The target is a DUF3343 domain-containing protein from Oceanispirochaeta, possibly a single domain of it: MHDFLFTFETTHQALKGEKYLKSLSYKVKLIPTPFEIFAECGFSLAVQLGEEGLEKVKNDKNWLHADCYLIIQESGGKKHYERV

The starting binder is a nanobody of 120 residues: EVQLVESGGGLVQAGGSLRLSCAASGFSVSRYQMTWYRQAPGKEREWVAAIDIGGFTIYADSVKGRFTISRDNSKNTVYLQMNSLKPEDTAVYYCNVHIRGPSGRIFNYWGQGTQVTVSS

This is the structural model for those sequences.
Amino acid sequence: MHDFLFTFETTHQALKGEKYLKSLSYKVKLIPTPFEIFAECGFSLAVQLGEEGLEKVKNDKNWLHADCYLIIQESGGKKHYERV
Amino acid sequence: EVQLVESGGGLVQAGGSLRLSCAASGFSVSRYQMTWYRQAPGKEREWVAAIDIGGFTIYADSVKGRFTISRDNSKNTVYLQMNSLKPEDTAVYYCNVHIRGPSGRIFNYWGQGTQVTVSS
């Protein structure tokens, strides 16, 4: 289980993505897009997924997202983002 | 030139209220997402509240129900109304905007911050 960040082109896509992920019972939070990340939409979804969960949702046609990042929690509470 | 100036911080007793202001210049607050962040001593800067161009708002779990972000387009100013303040809300509060430049680059702007201190 790891934390992932999905970015979007529009707020509408982010809100629909939140509903989609919640409908699959994933633990998801709508957050402002981290300032280190370029995205068209200023809102992103942080969601906890396992390897199979990521594979299922990342390419699922039931929602539209732009990019996906692995969230890496470093010591001291600092976060790093790697595109996947 | 893009500038953000926060004001309205101060010392307040727990349970009290404050309203922070972020006066913007060089851009229109109605055309960009505006976000409040805070940073307590020894902690990483964290987001608190955001408002998008359509007026949609989101809040961090720790402040939901107590804080309200809003804007006044005629004054080009964003507000953070903080109610039911707790000692853990003590921090420097920053206003932030991301602006896309002509080349497609995103520029990240911060104000210099305003101190909020909540005494028990």

The site centers on a strand and loop of the target running from Lys29 to Phe43, with helical Thr11 and Leu15 alongside. Its nonpolar side chains include Leu30, Ile31, Pro32, Phe35, Phe38 and Phe43, while Lys29 and Glu40 supply charge. Numbering is sequential along each chain and follows no antibody scheme.

All structures and binding outcomes here come from computation, and none has been measured. Each mutant is built on the baseline, the best design up to that point, and compared with it.

The first mutant has leucine in place of Phe56 and aspartate in place of His98. Phe56, in CDR2, rests on the target's Leu15, Leu30 and Phe43, and His98, in CDR3, on its Phe35. The pair is computed to be about neutral, so the baseline stays. The pose shifts, Leu56 meets the target's Thr11 and Leu15, and Asp98 finds no lasting partner. The binder's Trp47 trades target Ile31 for Phe43, and its Gln33 loses a hydrogen bond. The rearrangement may offset these losses.

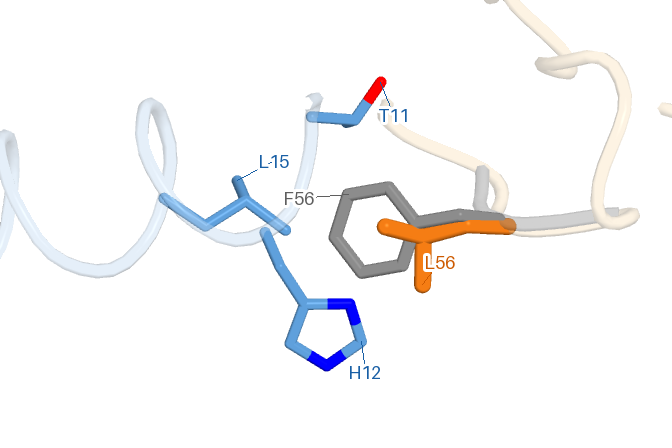
Leucine in place of Phe56 near target Thr11, His12 and Leu15, with the old binder laid onto the new pose (old side chain gray, new orange, target residues blue). Each close-up shows one of several predicted models, with close polar atoms joined by dashes; the discussion ignores those that don't recur across predictions.

Next come threonine in place of Ile58 and alanine in place of Gly104. Ile58, in CDR2, fits against the target's Leu30, Ile31, Pro32 and Phe43, whereas Gly104, in CDR3, only grazes its Phe38. This mutant is computed to be strongly unfavorable, and no reliable pose emerges. A smaller, polar threonine probably suits that oily patch poorly, though the alanine may contribute.

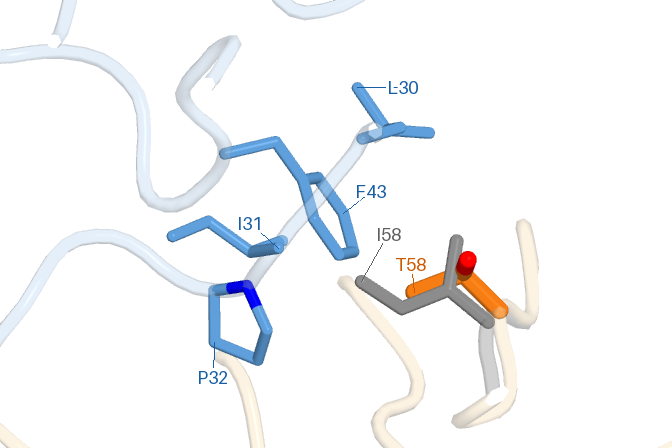
Threonine in place of Ile58, with target Leu30, Ile31, Pro32 and Phe43.

Another mutant puts valine in place of Phe56 and arginine in place of His98, replacing the rings that meet target Leu15, Leu30 and Phe43 on one side and Phe35 on the other. The combination is computed to be favorable and becomes the baseline. Val56 touches the target's Thr11 and Phe43. Arg98 keeps the Phe35 contact and hydrogen-bonds to the target backbone at Thr33 and Ile37, while the binder's Asn96 also reaches Phe35. A long hydrogen-bond donor plausibly suits the loop's exposed carbonyls, but the mutations share the credit.

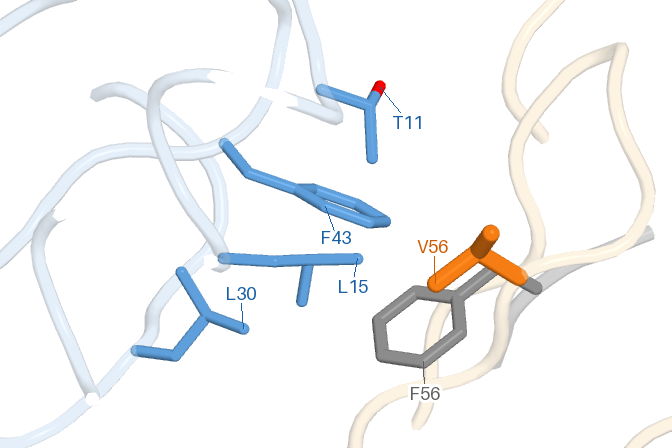
Valine in place of Phe56, with target Thr11, Leu15, Leu30 and Phe43.

Threonine in place of Gln33 is then paired with tryptophan in place of Arg98. Gln33, in CDR1, lies against the target's Gly42 and Phe43 and hydrogen-bonds to the Gly42 backbone, while Arg98 holds the loop backbone and Phe35. The result is computed to be unfavorable. The binder's Thr33 touches only Gly42, and Trp98 leans on target Thr33 and Phe38. New packing against target Pro32 apparently fails to repay the lost hydrogen bonds.

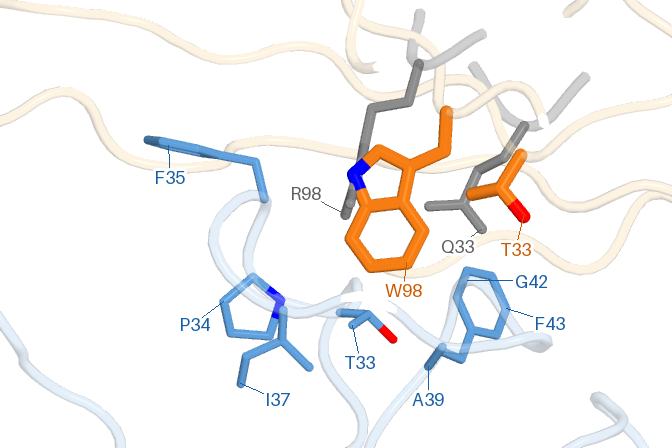
Tryptophan in place of Arg98 and threonine in place of Gln33, with target Thr33, Phe35, Ile37, Gly42 and Phe43.

Glycine in place of Ile58 and proline in place of Asn96 alter the residues covering the target's Pro32 patch and touching its Phe35, respectively. Together they are computed to be highly unfavorable, and the model cannot place the binder with confidence. Glycine leaves nothing to cover the patch, and proline could distort the strand leading into CDR3.

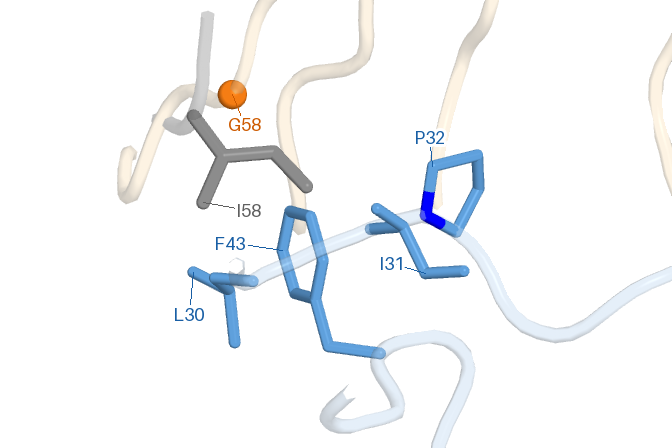
Glycine in place of Ile58, with target Leu30, Ile31, Pro32 and Phe43.

Within CDR2, the next mutant has asparagine in place of Asp52 and methionine in place of Val56. Both old residues touch the target's Phe43 and Thr11, with Asp52 reaching the latter through a hydrogen bond. This pair is computed to be favorable and is carried forward. Asn52 keeps Phe43 without the hydrogen bond, and Met56 spans Leu15 and Phe43. The binder's Asn108 gains a bond to the target's Phe35 backbone, although Arg98 retains only its bond to Ile37. Removing a charge beside an aromatic ring may help, as may methionine's flexible, nonpolar reach.

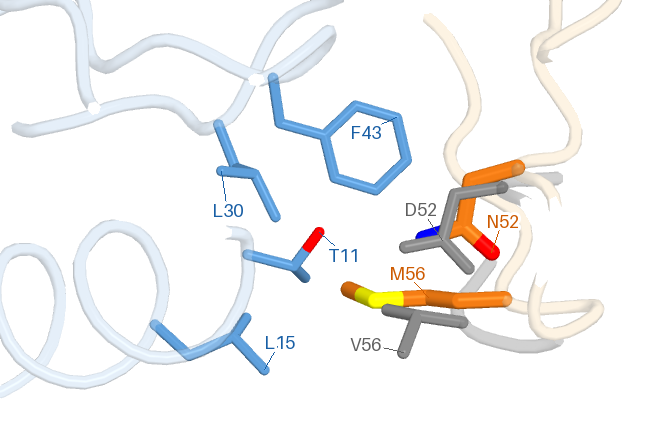
Methionine in place of Val56 and asparagine in place of Asp52, with target Thr11, Leu15, Leu30 and Phe43.

Three mutations follow together: proline in place of Ile58, glutamine in place of Arg100 and leucine in place of Gly104. Ile58 covers the target's Pro32 patch, Arg100 in CDR3 lies on its Phe38 and forms a salt bridge with its Glu40, and Gly104 brushes Phe38. The set is computed to be very unfavorable. There is no dependable pose to inspect, but proline may disrupt the CDR2 strand, and neutral glutamine cannot form the salt bridge.

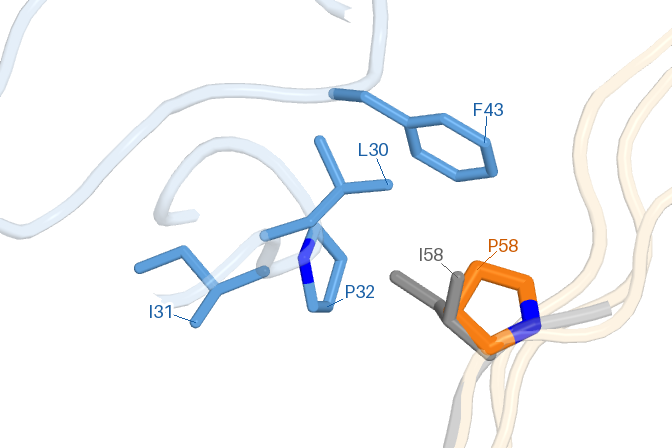
Proline in place of Ile58, laid onto the earlier pose, with target Leu30, Ile31, Pro32 and Phe43.

Threonine in place of Gln33 and tryptophan in place of Arg98 now return on the current baseline. Here Gln33 still engages target Gly42 and Phe43, and Arg98 bonds to the target's Ile37 backbone. The pair is computed to be unfavorable. The binder's Thr33 keeps its packing but lacks the hydrogen bond. Trp98 settles against target Phe35, Ile37 and Phe38, bonding to the backbone of Phe35 and Ile37. The binder's Tyr37 and Asn52 gain hydrogen bonds to target Phe35 and Thr11, respectively, while Asn108 leaves Phe35. This richer interface does not explain the setback.

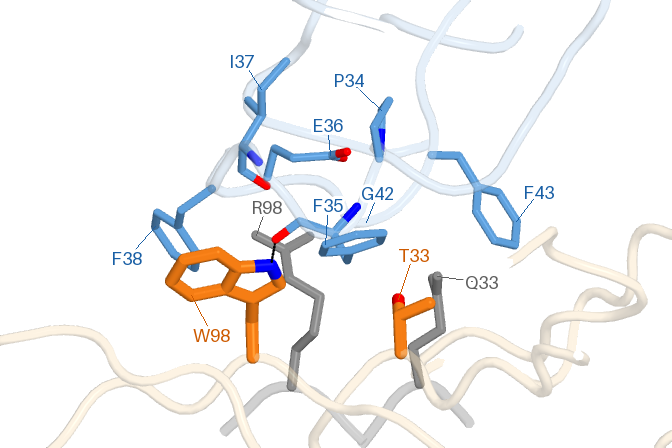
Tryptophan in place of Arg98 and threonine in place of Gln33, with target Phe35, Ile37, Phe38, Gly42 and Phe43.

The following mutant combines threonine in place of Gln33 and tryptophan in place of Arg98 with valine in place of Ile106, a CDR3 residue resting on the target's Phe38. This trio is computed to be favorable, and all three enter the baseline. The contacts match those of the preceding mutant, with Val106 still on Phe38. Valine is the only difference between the two, so it tips the balance in this setting. The contacts do not show why, though a shorter side chain may leave room for the bulky Trp98 around Phe38.

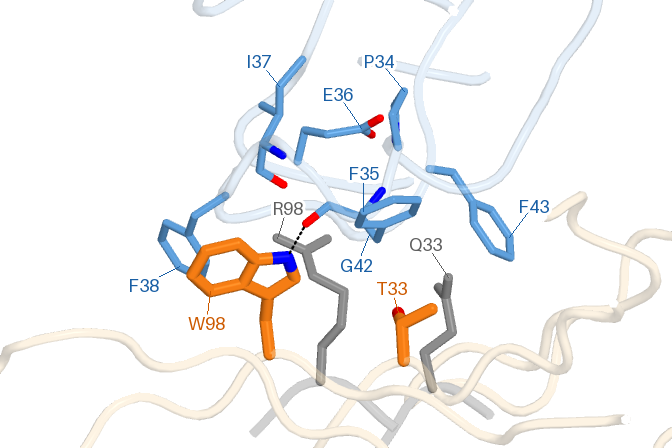
Tryptophan in place of Arg98 and threonine in place of Gln33 in the triple mutant, with target Phe35, Ile37, Phe38, Gly42 and Phe43.

Lysine in place of Arg100, the partner of target Phe38 and Glu40, is tried with serine in place of Pro102, a CDR3 residue with no stable target contact. The mutant is computed to be markedly unfavorable. Lys100 keeps both the packing and the salt bridge, and Ser102 stays clear of the target, so the contacts leave the loss unexplained.

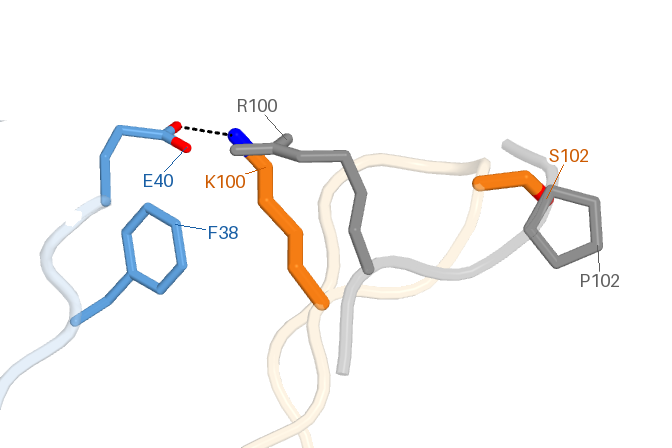
Lysine in place of Arg100 and serine in place of Pro102, with target Phe38 and Glu40.

Next, the binder takes isoleucine in place of Thr33 and methionine in place of Ala50. The threonine sits against the target's Gly42 and Phe43, and the alanine, in CDR2, against its Pro32. The outcome is computed to be strongly unfavorable, with no trustworthy pose. Both replacements are larger, which suggests crowding at one or both positions.

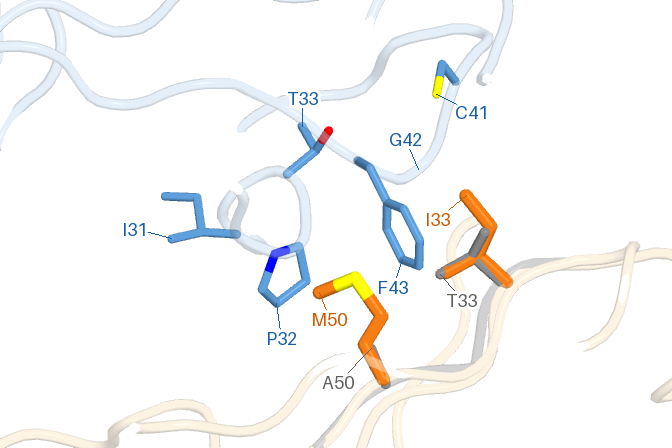
Isoleucine in place of Thr33 and methionine in place of Ala50, laid onto the earlier pose, with target Pro32, Gly42 and Phe43.

A CDR3 mutant carries lysine in place of Arg100, glutamate in place of Arg105 and tyrosine in place of Phe107. Of the old residues, only Arg100 steadily touches the target, at Phe38 and Glu40. The net effect is computed to be roughly neutral, and the baseline stands. Lys100 keeps the salt bridge but leaves Phe38, the binder's Glu44 loses target Gly77, and neither Glu105 nor Tyr107 engages the target. Something outside these contacts may compensate.

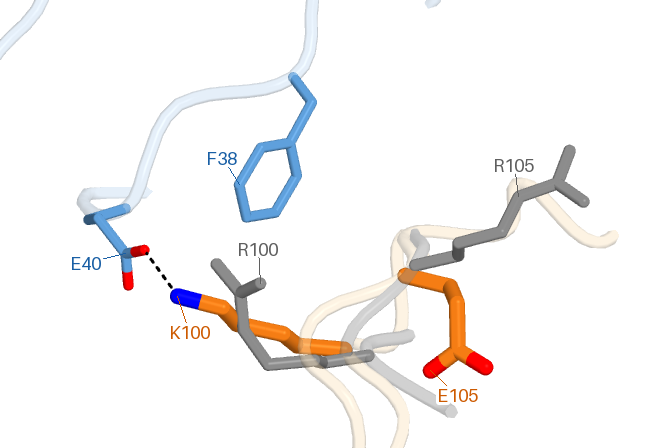
Lysine in place of Arg100 and glutamate in place of Arg105, with target Phe38 and Glu40.

Threonine in place of Ser28, a CDR1 residue without a lasting target contact, then accompanies lysine in place of Arg100, again altering the partner of target Phe38 and Glu40. This is computed to be very unfavorable. Thr28 stays off the target, and Lys100 keeps Phe38 but loses the salt bridge. The binder's Tyr37 and Trp98 lose their bonds to the target's Phe35 backbone, where Asn108 gains one. The lysine may be unsettling the neighboring contacts.

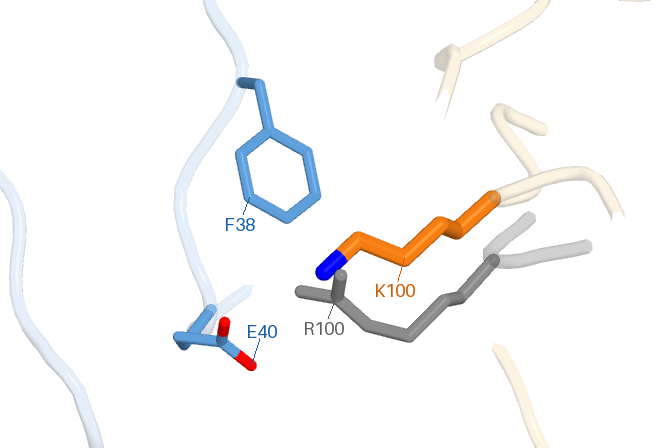
Lysine in place of Arg100, with target Phe38 and Glu40.

Another mutant has just lysine in place of Arg100, which meets target Phe38 and Glu40, and tyrosine in place of the noncontacting Phe107. It is computed to be highly unfavorable. Lys100 holds only Glu40, the binder's Thr33 leaves target Gly42 and Phe43, and its Tyr37 loses the bond to Phe35, although Asn108 and Trp98 gain contacts. The neutral CDR3 mutant differs only by Glu105, so that residue appears to compensate, perhaps through loop shape or overall charge.

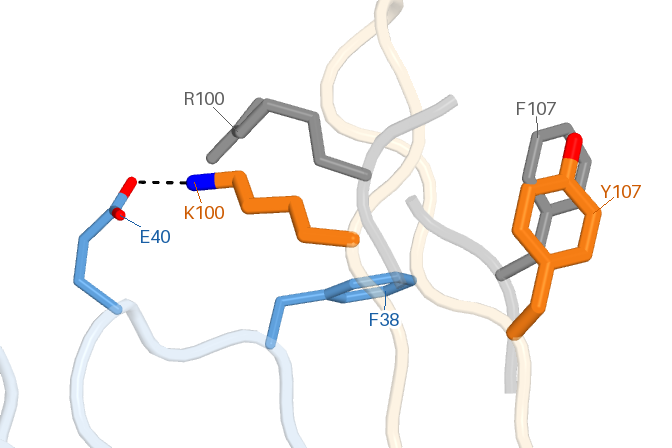
Lysine in place of Arg100 and tyrosine in place of Phe107, with target Phe38 and Glu40.

Threonine in place of Ser28, lysine in place of Arg100 and serine in place of Pro102 are then combined. Only the arginine has steady target partners, Phe38 and Glu40. The combination is computed to be sharply unfavorable. Lys100 keeps the salt bridge without Phe38, and the binder's Asn108 replaces Tyr37 in bonding to target Phe35. Arginine's flat guanidinium may serve a ring and a carboxylate together better than lysine can, although lysine is never tested alone.

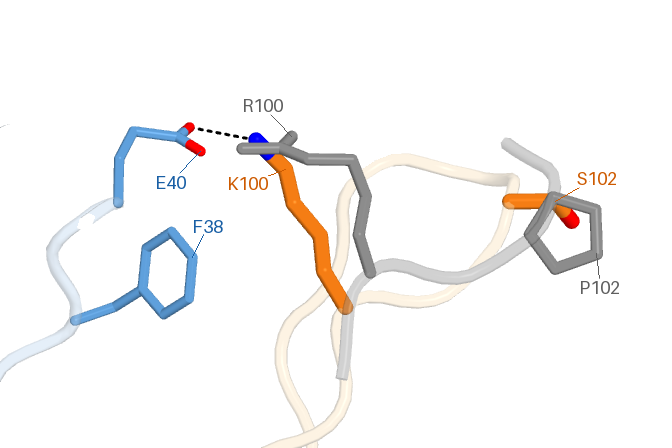
Lysine in place of Arg100 and serine in place of Pro102, with target Phe38 and Glu40.

Glutamate in place of the binder's Thr33 comes with leucine in place of Val106. The old residues touch target Gly42 and Phe43, and target Phe38, respectively. The pair is computed to be strongly unfavorable and yields no well-defined complex. Glutamate would bring charge to a largely nonpolar spot, and leucine could crowd Trp98.

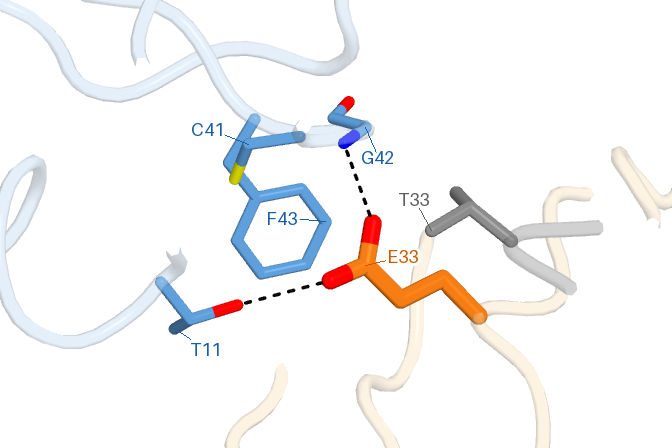
Glutamate in place of Thr33, with target Thr11, Cys41, Gly42 and Phe43.

A further mutant has phenylalanine in place of Thr33, glutamine in place of Asn96 and threonine in place of Val106. In the baseline these binder residues rest on target Gly42 and Phe43, skim Phe35, and meet Phe38, respectively. The set is computed to be very unfavorable, and the pose is uncertain. The ring may be too bulky beside Gly42, and threonine is less suited to covering Phe38, but their effects cannot be separated.

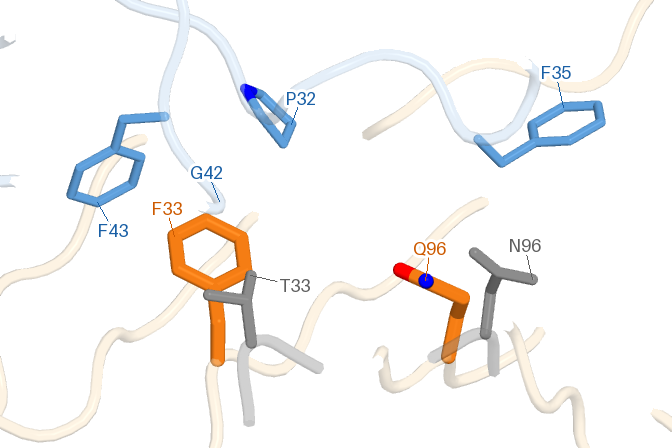
Phenylalanine in place of Thr33 and glutamine in place of Asn96, with target Pro32, Phe35, Gly42 and Phe43.

The best design overall carries Thr33, Asn52, Met56, Trp98 and Val106. It has a confidently modelled interface and is computed to be far more favorable than the starting nanobody: EVQLVESGGGLVQAGGSLRLSCAASGFSVSRYTMTWYRQAPGKEREWVAAINIGGMTIYADSVKGRFTISRDNSKNTVYLQMNSLKPEDTAVYYCNVWIRGPSGRVFNYWGQGTQVTVSS

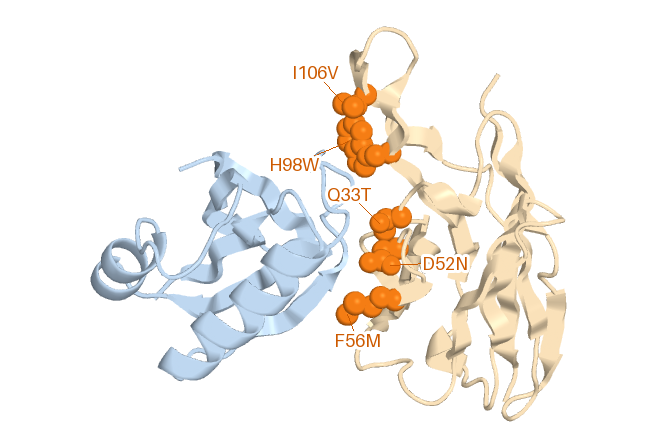
The whole final complex, with the target pale blue, the binder pale orange and the side chains that differ from the start as orange spheres.

The predictions favor a binder that covers this target's nonpolar surface and hydrogen-bonds to its loop backbone. On the target's Leu30, Ile31, Pro32 and Phe43, they favor the branched, hydrophobic Ile58, supported by Trp47 and a small Ala50. Nearby, they prefer a neutral Asn52 toward target Thr11 together with a flexible Met56 across Leu15 and Phe43. Along the target's Phe35 to Phe38, they favor Trp98 when it comes with compact Thr33 and Val106, while the binder's framework Tyr37 and Trp110 also meet Phe35. The preferred design keeps Arg100 on target Phe38 and Glu40, and Asp61 paired with target Lys29.

The changes to avoid, all tested only alongside other mutations, are threonine, glycine or proline at binder position 58, bulky hydrophobic or acidic replacements for the binder's Thr33, and a larger residue at 50. Replacing Arg100 is also disfavored, since even lysine is at best computed to be neutral.